The target is a hemerythrin-like metal-binding domain-containing protein from Eubacteriales, or possibly one domain of it: MAIKWRDSLAIGITEIDDQHKKLFEAIDKLFTACIQGKGKEEVVNTIKFLEDYTIVHFTDEQEMHKKYNYPERDAHRKIHDNFLKNFEKLKEQFEQEGASPLFISTINKQVVDWLIQHIGKADKAFAAFVKG

The starting binder is an antibody Fv: VH: EVQLVESGGGLVKPGGSLRLSCAASGFSFSLFAMHWVRQTPEKRLEWVATIKRKGTDTYFPDSVKGRFTISRDNAKNSLYLQMNSLRAEDTAVYYCARALGPGPYYGDHAMGVWGQGTTVTVSS VL: DIVMTQTPLSLSVTPGQPASISCKSSQRLVNDDGDNALNWYLQKPGQSPQLLIYYASKRASGVPDRFSGSGSGTDFTLKISRVEAEDVGVYYCMQGYSDLLTFGGGTKVEIK

A model of the two together, with the target as the first chain:
């Protein structure tokens, strides 16, 4: 089932933390659309919103990395680019099998778990750099 | 289907005002930067205004700065251009355009979706 | 303001032959990510402009591979490997390097 936001995920940068909360909200909407058996068009629209908002979030983070001259910004950007490549494969999986249990499991592993780990490692490393 | 539909063009006298609207559909309007671009009778393209997704960051060339205002209503999926103190050289077809992707830097301001345009004629 | 200069002003091409359009900027267009912030647009007769190329060399979705963009810094080129009747129109370059966007003057492509 969808994961709710937890305060332990906060990195201490308000704009980024608010965006992380919005990402969890978008993922919850996607799970809800899949589980309730919404039509294909509605699920596609939630997938597209999640992708678009992820791009907004990644670009806002990367802009902040440039502002602070963060030395690991190129490595961080590559992590974001790889996620977006994998997200394209996820969209193809949906086109092939729809909102199947396998698709829902893939979202939970490849999007939710990824996001939690990314926040806890790469994003928190940036927040520590800004603080120190 | 992604669509942008401009409206509000017309004939106006020099010194007058006009408000253009752009209705957006088929995409998450609130996540995209939006632009106005005009095409002069000589077929030159001139960028007129940009507004970033939140509506707080706006940009204009000197030729219209102080006379034109760009705004957006994300709840209504609508973009606006308020044109004041109009001059003959403002005569053009005005296009609404969406950034290629979401966010302020995607495609380096590439304009991936264009409306059909609305004609503004400034003449005595 | 960054000045964008296109050459030639017009081009008359036999169908199936290549075409090449030049765009030169008054300053370098390389952004902080190392990308050249130059776009190409086509406006077909009676239509709105449409994006062809972004970041100097990347084709927009649905654009045929006979269109290619190249160049860096201040000198950029759009090539059409074999011009087709549907390629007729006016081609514009645009710099997206600064927040003050500017277009080239346009290059009209016709079939002779």
């Amino acid at each position: 089932m969808a994961i709710k936001w937890r305060d332990s995920l906060a990195i201490g940068i308000t704009e980024i933390d608010d965006q992380h909360k919005k990402l969890f909200e978008a993922i919850d909407k996607l799970f809800t659309a899949c589980i309730q058996g919404k039509g294909k068009e509605e699920v596609v629209n939630t997938i597209k919103f999640l992708e678009d908002y992820t791009i907004v979030h990644f670009t806002d983070e990367q802009e902040m990395h440039k502002k602070y001259n963060y030395p690991e910004r190129d490595a961080h950007r590559k992590i974001h680019d790889n996620f977006l490549k994998n997200f394209e494969k996820l969209k193809e999986q949906f086109e092939q099998e729809g909102a199947s249990p396998l698709f829902i499991s893939t979202i939970n592993k490849q999007v939710v778990d990824w996001l939690i780990q990314h926040i806890g490692k790469a994003d928190k490393a940036f927040a520590a750099f800004v603080k120190g | 289907e992604v669509q942008l539909v401009e409206s509000g063009g017309g004939l106006v006298k020099p010194g007058g005002s006009l408000r253009l609207s752009c209705a957006a559909s088929g995409f998450s309007f609130s996540l995209f930067a939006m632009h106005w671009v005009r095409q002069t009778p000589e077929k030159r393209l001139e960028w007129v205004a940009t507004i970033k997704r939140k509506g707080t960051d706006t940009y204009f060339p000197d030729s219209v700065k102080g006379r034109f205002t760009i705004s957006r209503d994300n709840a209504k999926n609508s973009l606006y251009l308020q044109m004041n103190s109009l001059r003959a050289e403002d005569t053009a077809v005005y296009y609404c355009a969406r950034a290629l992707g979401p966010g302020p830097y995607y495609g380096d301001h590439a304009m991936g979706v264009w409306g059909q345009g609305t004609t503004v004629t400034v003449s005595s | 303001d960054i000045v964008m200069t296109q050459t030639p002003l017009s081009l008359s091409v036999t169908p199936g032959q290549p075409a090449s359009i030049s765009c030169k900027s008054s300053q370098r267009l390389v952004n902080d990510d190392g990308d050249n912030a130059l776009n190409w647009y086509l406006q077909k007769p009676g239509q709105s402009p449409q994006l062809l190329i972004y970041y100097a060399s990347k084709r927009a979705s649905g654009v045929p591979d006979r269109f290619s963009g190249s160049g860096s810094g201040t000198d950029f080129t759009l090539k059409i490997s074999r011009v087709e009747a549907e390629d007729v129109g006016v081609y514009y370059c645009m710099q997206g390097y600064s927040d003050l966007l500017t277009f080239g003057g346009g290059t009209k492509v016709e079939i002779k």

H: and L: mark the binder's heavy and light chains, each numbered sequentially, and residues without a prefix are the target's. All structures and outcomes are computed rather than measured, with each effect judged by comparing predicted interfaces.

The site is helical, with a hydrophobic patch among acidic side chains. H:Leu31 in CDR-H1 rests on Phe49, Asp52, Tyr53 and Val56, while H:Phe32 meets Asp52. In CDR-H2, H:Arg53 lies against Val56 and forms a salt bridge with Asp60, and H:Lys54 pairs with Glu15. H:Pro102 in CDR-H3 contacts Asp52 and Ile55, and L:Asp33 in CDR-L1 pairs with Lys66.

Step 1 puts tyrosine in place of H:Ser28 and histidine in place of H:Lys54, and ranks far worse than the start. The serine only grazes Phe49 and Asp52, but the lysine supplies a charge for Glu15 that a mostly neutral histidine would probably not. The variant cannot be placed reliably on the target, so its contacts are unknown.

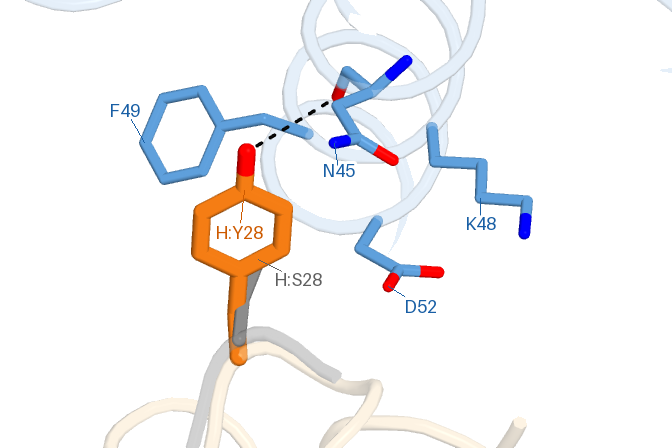
Tyrosine in place of H:Ser28 near Phe49 and Asp52, with the old side chain gray, the new one orange and target residues blue. Here and below, any dashes link polar atoms that lie close in one sampled model; the text goes by what most predictions agree on, which may be fewer bonds.

Step 2 edits CDR-H3, with glutamate in place of H:Ala99, phenylalanine in place of H:Gly101 and serine in place of H:Pro104. It comes out behind in the prediction, with an uncertain placement. Of the old residues, only the proline reaches the target, brushing Thr59, Asp60 and Glu63, so altered loop shape is a possible cause.

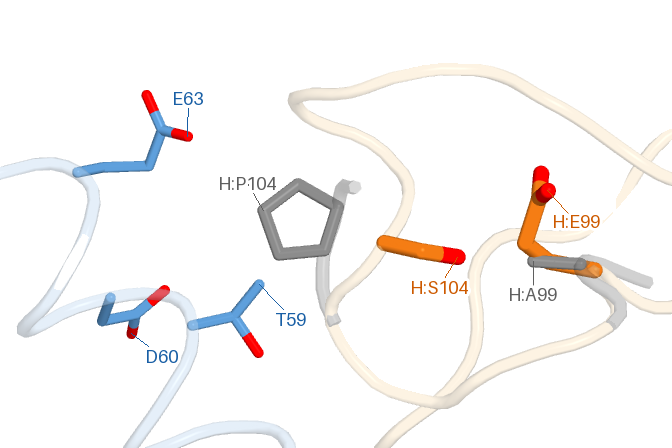
Serine in place of H:Pro104 and glutamate in place of H:Ala99, with Thr59, Asp60 and Glu63.

Step 3 brings proline in place of H:Ser28, serine in place of H:Pro102 and phenylalanine in place of H:Tyr106. The modelled interaction gets much weaker, and no dependable arrangement emerges. H:Tyr106 has no steady contact to lose, but removing the proline ring may loosen both the loop and its fit against Asp52 and Ile55.

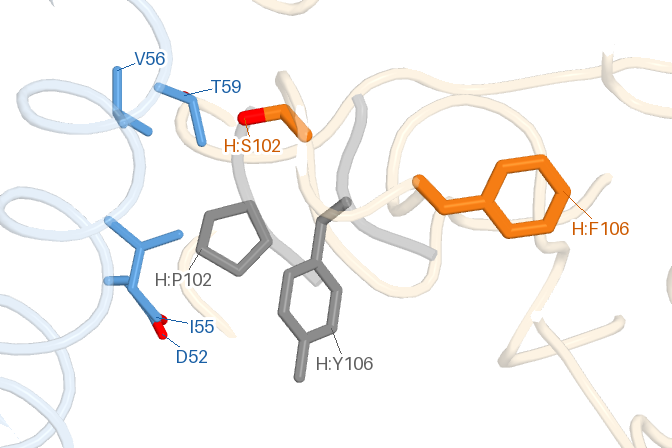
Serine in place of H:Pro102 and phenylalanine in place of H:Tyr106, overlaid on the earlier pose beside Asp52 and Ile55.

In step 4, threonine in place of H:Ser28 and asparagine in place of both H:Tyr106 and L:Asp33 give a design that ranks worse. Asparagine keeps the aspartate's size but lacks the charge that pairs with Lys66. That may contribute, though the complex is too uncertain to tell.

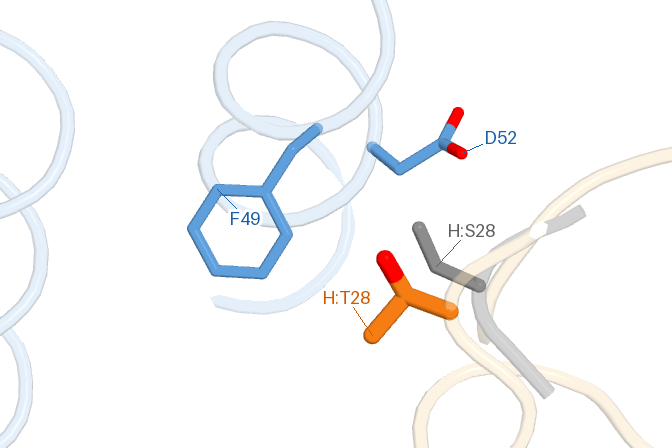
Threonine in place of H:Ser28, beside Phe49 and Asp52.

Step 5 has histidine in place of H:Ser28 and tyrosine in place of H:Lys54. It falls far behind in the prediction and finds no settled position. As in step 1, Glu15 loses its charged partner while a ring replaces a small serine, and either could be responsible.

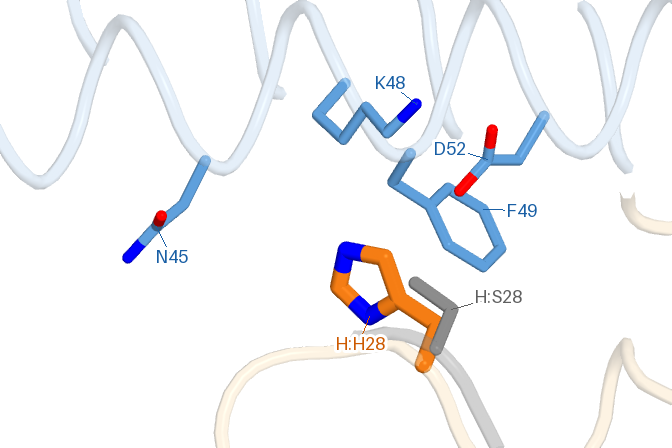
Histidine in place of H:Ser28, with Asn45, Lys48, Phe49 and Asp52.

Step 6 combines valine in place of H:Leu31, asparagine in place of H:Tyr105 and tryptophan in place of L:Asp33. It ranks far worse, and its contacts cannot be trusted. The shorter valine may cover less of the Phe49 and Tyr53 patch, and tryptophan cannot form the Lys66 salt bridge. The replaced tyrosine only skims Glu63.

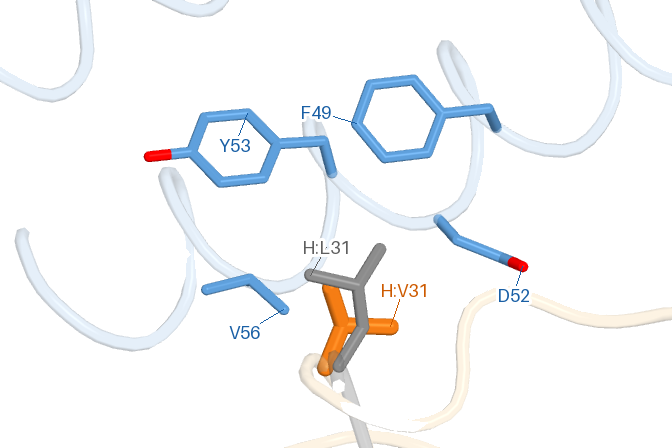
Valine in place of H:Leu31, with Phe49, Asp52, Tyr53 and Val56.

Step 7 uses aspartate in place of H:Lys54, methionine in place of H:Pro102 and histidine in place of H:Pro104. The modelled interaction weakens greatly, with no clear binding geometry. Reversing the lysine's charge plausibly repels Glu15, and losing two prolines may leave CDR-H3 too flexible.

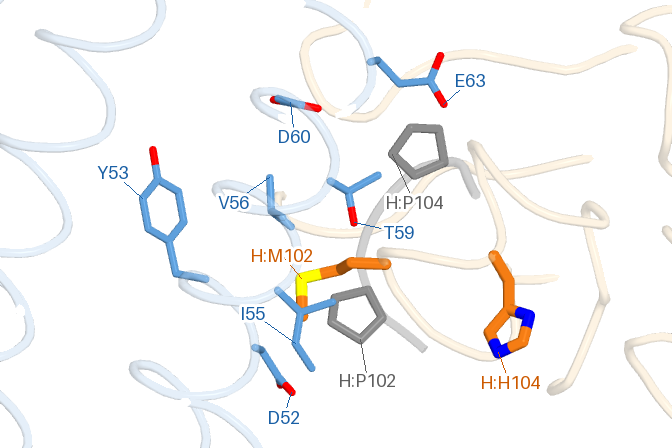
Methionine in place of H:Pro102 and histidine in place of H:Pro104, near Asp52, Ile55, Thr59 and Glu63.

Step 8, still built on the start, puts phenylalanine in place of H:Leu31 and lysine in place of L:Asp33. It ranks better, and both edits are carried forward in the current lead. The phenylalanine touches the same residues as the leucine, but its broad ring may fit the aromatic Phe49 and Tyr53 more fully. L:Lys33 lies against Arg77 instead of pairing with Lys66, and H:Lys54 gains a salt bridge with Asp60. Either edit could account for the gain.

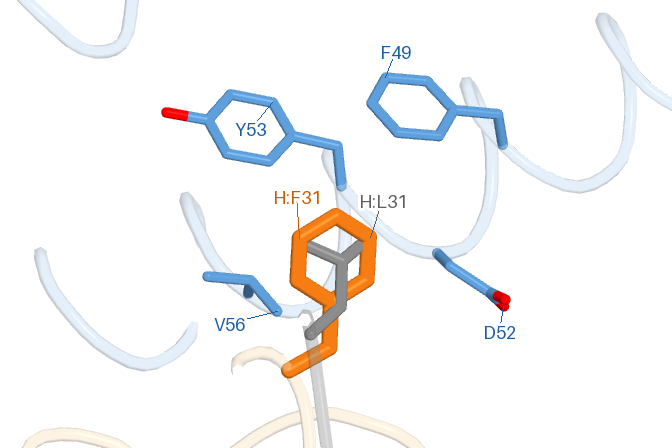
Phenylalanine in place of H:Leu31, with Phe49, Asp52, Tyr53 and Val56.

Step 9 introduces arginine in place of both H:Phe31 and H:Gly103, and lysine in place of H:Arg53. It ranks far worse than the current lead, and its placement is unreliable. Arginine would bring charge onto a largely hydrophobic patch and bulk where glycine skirts Val56 and Thr59. Lysine keeps its predecessor's charge but may reach Asp60 less easily.

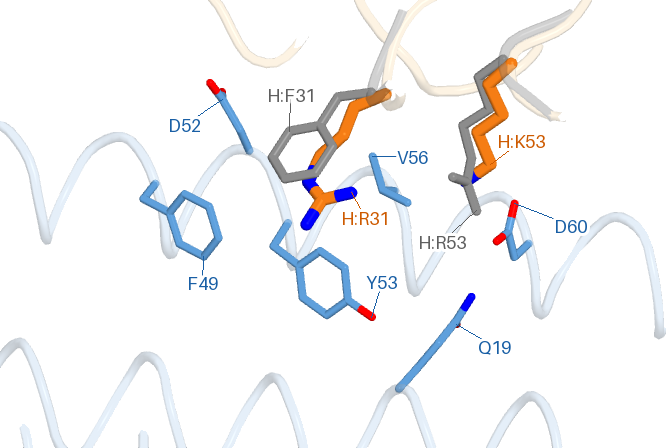
Arginine in place of H:Phe31 and lysine in place of H:Arg53, overlaid on the earlier pose near Phe49, Tyr53, Val56 and Asp60.

With isoleucine in place of H:Phe31 and glutamine in place of H:Pro104, step 10 comes out far behind in the prediction. Isoleucine retains Asp52 and Val56 but loses Phe49 and Tyr53, suggesting that reach matters here. The proline sits firmly against Thr59 and Glu63 in the current lead, whereas glutamine only brushes Thr59 and Gln62. A new hydrogen bond from H:Tyr105 to Gln62 does not compensate.

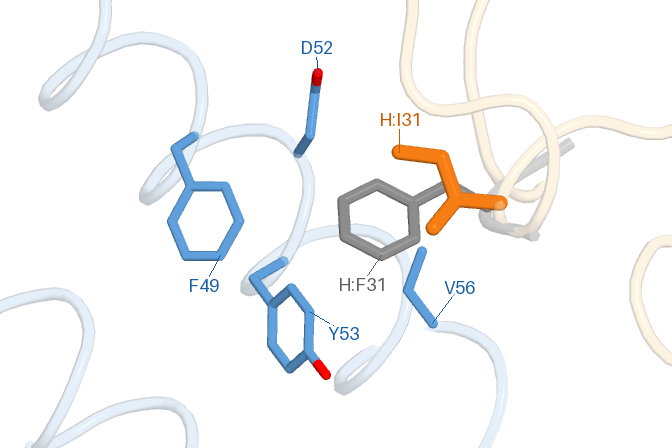
Isoleucine in place of H:Phe31, with Phe49, Asp52, Tyr53 and Val56.

Step 11 sets phenylalanine in place of H:Arg53 and leucine in place of H:Pro102. The modelled interaction gets much weaker. No credible complex results, but phenylalanine cannot form the Asp60 salt bridge, and leucine lacks the backbone constraint that may hold proline against Asp52 and Ile55.

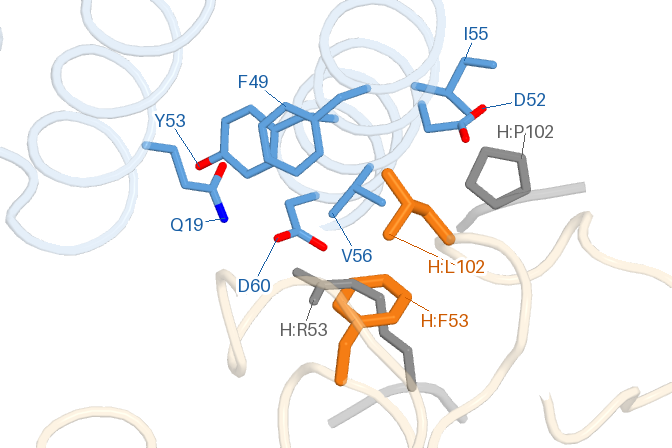
Leucine in place of H:Pro102 and phenylalanine in place of H:Arg53, with Asp52, Ile55, Val56 and Asp60.

Step 12 has tyrosine in place of H:Phe31, tryptophan in place of H:Arg53 and asparagine in place of H:Pro102. It ranks far worse, with its orientation unresolved. The same arginine and proline are lost as in step 11, so this says little about whether the patch tolerates tyrosine's hydroxyl.

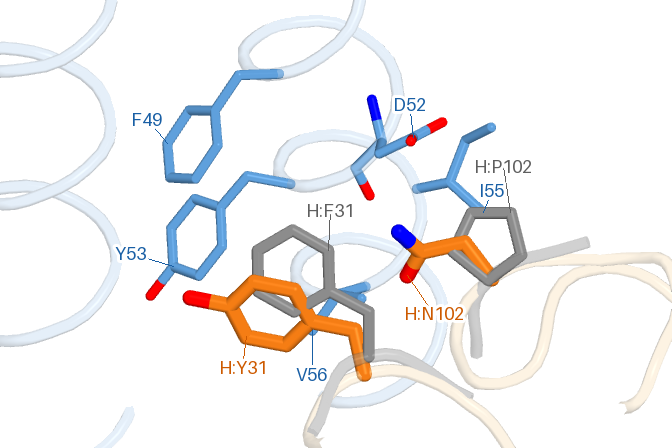
Tyrosine in place of H:Phe31 and asparagine in place of H:Pro102, overlaid on the earlier pose near Phe49, Tyr53 and Ile55.

Step 13 brings histidine in place of H:Gly101, aspartate in place of H:Pro104 and, in CDR-L3, tyrosine in place of L:Asp99. It comes out ahead in the prediction, and all three edits join the current lead. The histidine and the new tyrosine make no steady contact, and the aspartate trades proline's packing for a like charge near Glu63, so their own contacts do not explain the gain. However, H:Tyr105 now lies against Ile55 and Phe58 and makes a backbone hydrogen bond to Thr59. The loop may have rearranged to seat it.

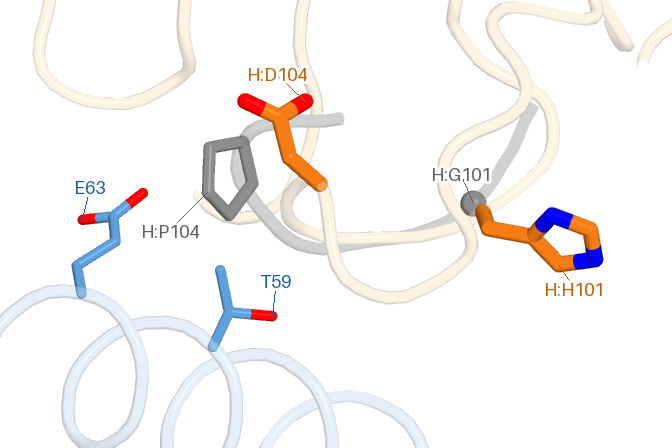
Aspartate in place of H:Pro104 and histidine in place of H:Gly101, with Thr59 and Glu63.

Step 14 puts aspartate in place of H:Gly103, phenylalanine in place of H:Tyr105 and glutamate in place of L:Lys33, and ranks far worse. The tyrosine contacts Ile55, Phe58, Gln62, His80 and Leu84 and hydrogen-bonds to Thr59 and Asp81. Phenylalanine keeps only Ile55 and Leu84, suggesting that the hydroxyl anchors the ring. The new aspartate meets Thr59 but crowds the acidic Asp60 and Glu63, while the glutamate exchanges the lysine's salt bridge with Asp81 for one with Arg77.

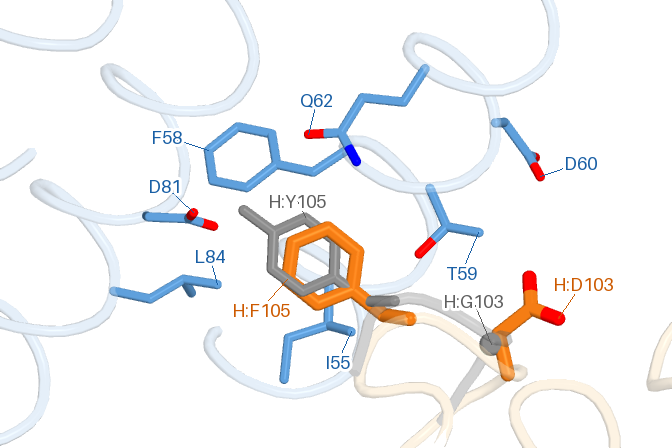
Phenylalanine in place of H:Tyr105 and aspartate in place of H:Gly103, with Ile55, Asp60, Asp81 and Leu84.

In step 15, methionine in place of H:Phe31, asparagine in place of H:Asp104 and arginine in place of H:Tyr105 make the modelled interaction much weaker. Methionine preserves the ring's contacts, and the like-charge pairings at Glu63 and Arg77 disappear. Arginine, though, only grazes Ile55 and Leu84, so losing the tyrosine's network is the likeliest cause.

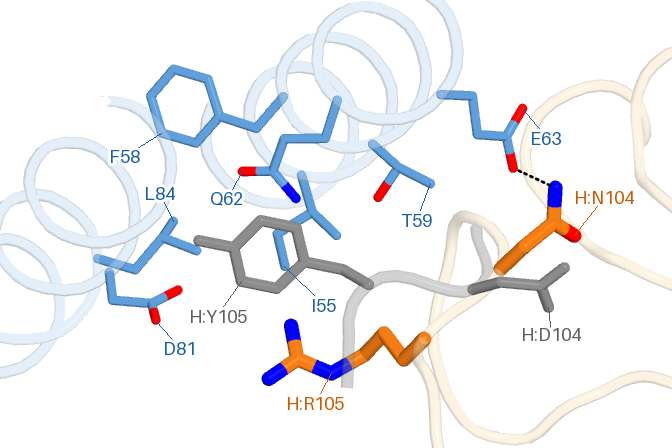
Arginine in place of H:Tyr105 and asparagine in place of H:Asp104, with Ile55, Glu63, Asp81 and Leu84.

Step 16, with phenylalanine in place of both H:Lys52 and H:Tyr106, ranks worse. The lysine's faint contact with Glu63 vanishes, while H:Phe106 keeps Ile55 and adds Leu84. Next door, H:Tyr105 loses Phe58 and its hydrogen bonds to Thr59 and the Asp81 backbone, which may outweigh the added packing.

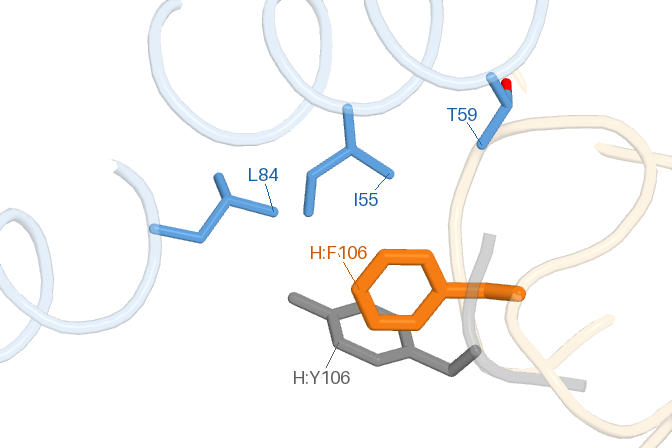
Phenylalanine in place of H:Tyr106, with Ile55, Thr59 and Leu84.

Step 17 puts leucine in place of H:Phe31 and aspartate in place of L:Lys33, restoring both starting residues. It comes out behind in the prediction. Leucine covers the same patch, and aspartate returns to Lys66, leaving Arg77 and Asp81. The binder shifts: H:Phe32 regains Asp52, but H:Lys54 loses Asp60 and H:Tyr105 loses Ile55 and Phe58. The pair therefore seems to influence how the whole Fv sits.

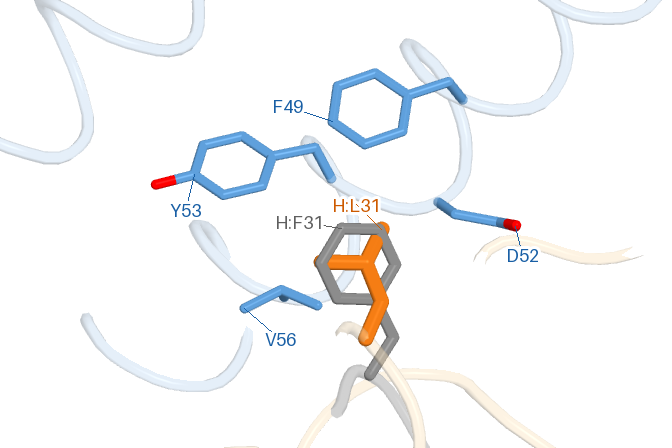
Leucine in place of H:Phe31, with Phe49, Asp52, Tyr53 and Val56.

The best design is that of step 13, carrying H:Phe31, H:His101, H:Asp104, L:Lys33 and L:Tyr99. It ranks far better than the start, and its interface is predicted with moderate confidence.

Its sequence is: VH: EVQLVESGGGLVKPGGSLRLSCAASGFSFSFFAMHWVRQTPEKRLEWVATIKRKGTDTYFPDSVKGRFTISRDNAKNSLYLQMNSLRAEDTAVYYCARALHPGDYYGDHAMGVWGQGTTVTVSS VL: DIVMTQTPLSLSVTPGQPASISCKSSQRLVNDKGDNALNWYLQKPGQSPQLLIYYASKRASGVPDRFSGSGSGTDFTLKISRVEAEDVGVYYCMQGYSYLLTFGGGTKVEIK

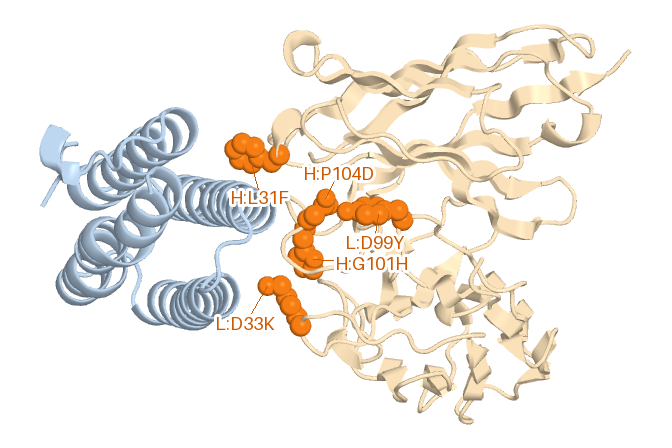
The final complex, with the target pale blue, the binder pale orange and side chains that differ from the start as orange spheres.

Against this target, the predictions favor two aromatic anchors: H:Phe31 over Phe49, Tyr53 and Val56, and H:Tyr105 against Ile55, Phe58 and Leu84, hydrogen-bonded to Asp81. They also favor positive side chains at H:Arg53 and H:Lys54 for Asp60 and Glu15, and a compact H:Pro102 and H:Gly103 along the helix. L:Lys33 is supported only together with H:Phe31, and H:His101, H:Asp104 and L:Tyr99 only as a set. Since no edit is tested alone, each preference is an inference. The changes to avoid appear to be a short branched or charged residue on the aromatic patch, loss of positive charge from CDR-H2, and anything that replaces or unseats H:Tyr105.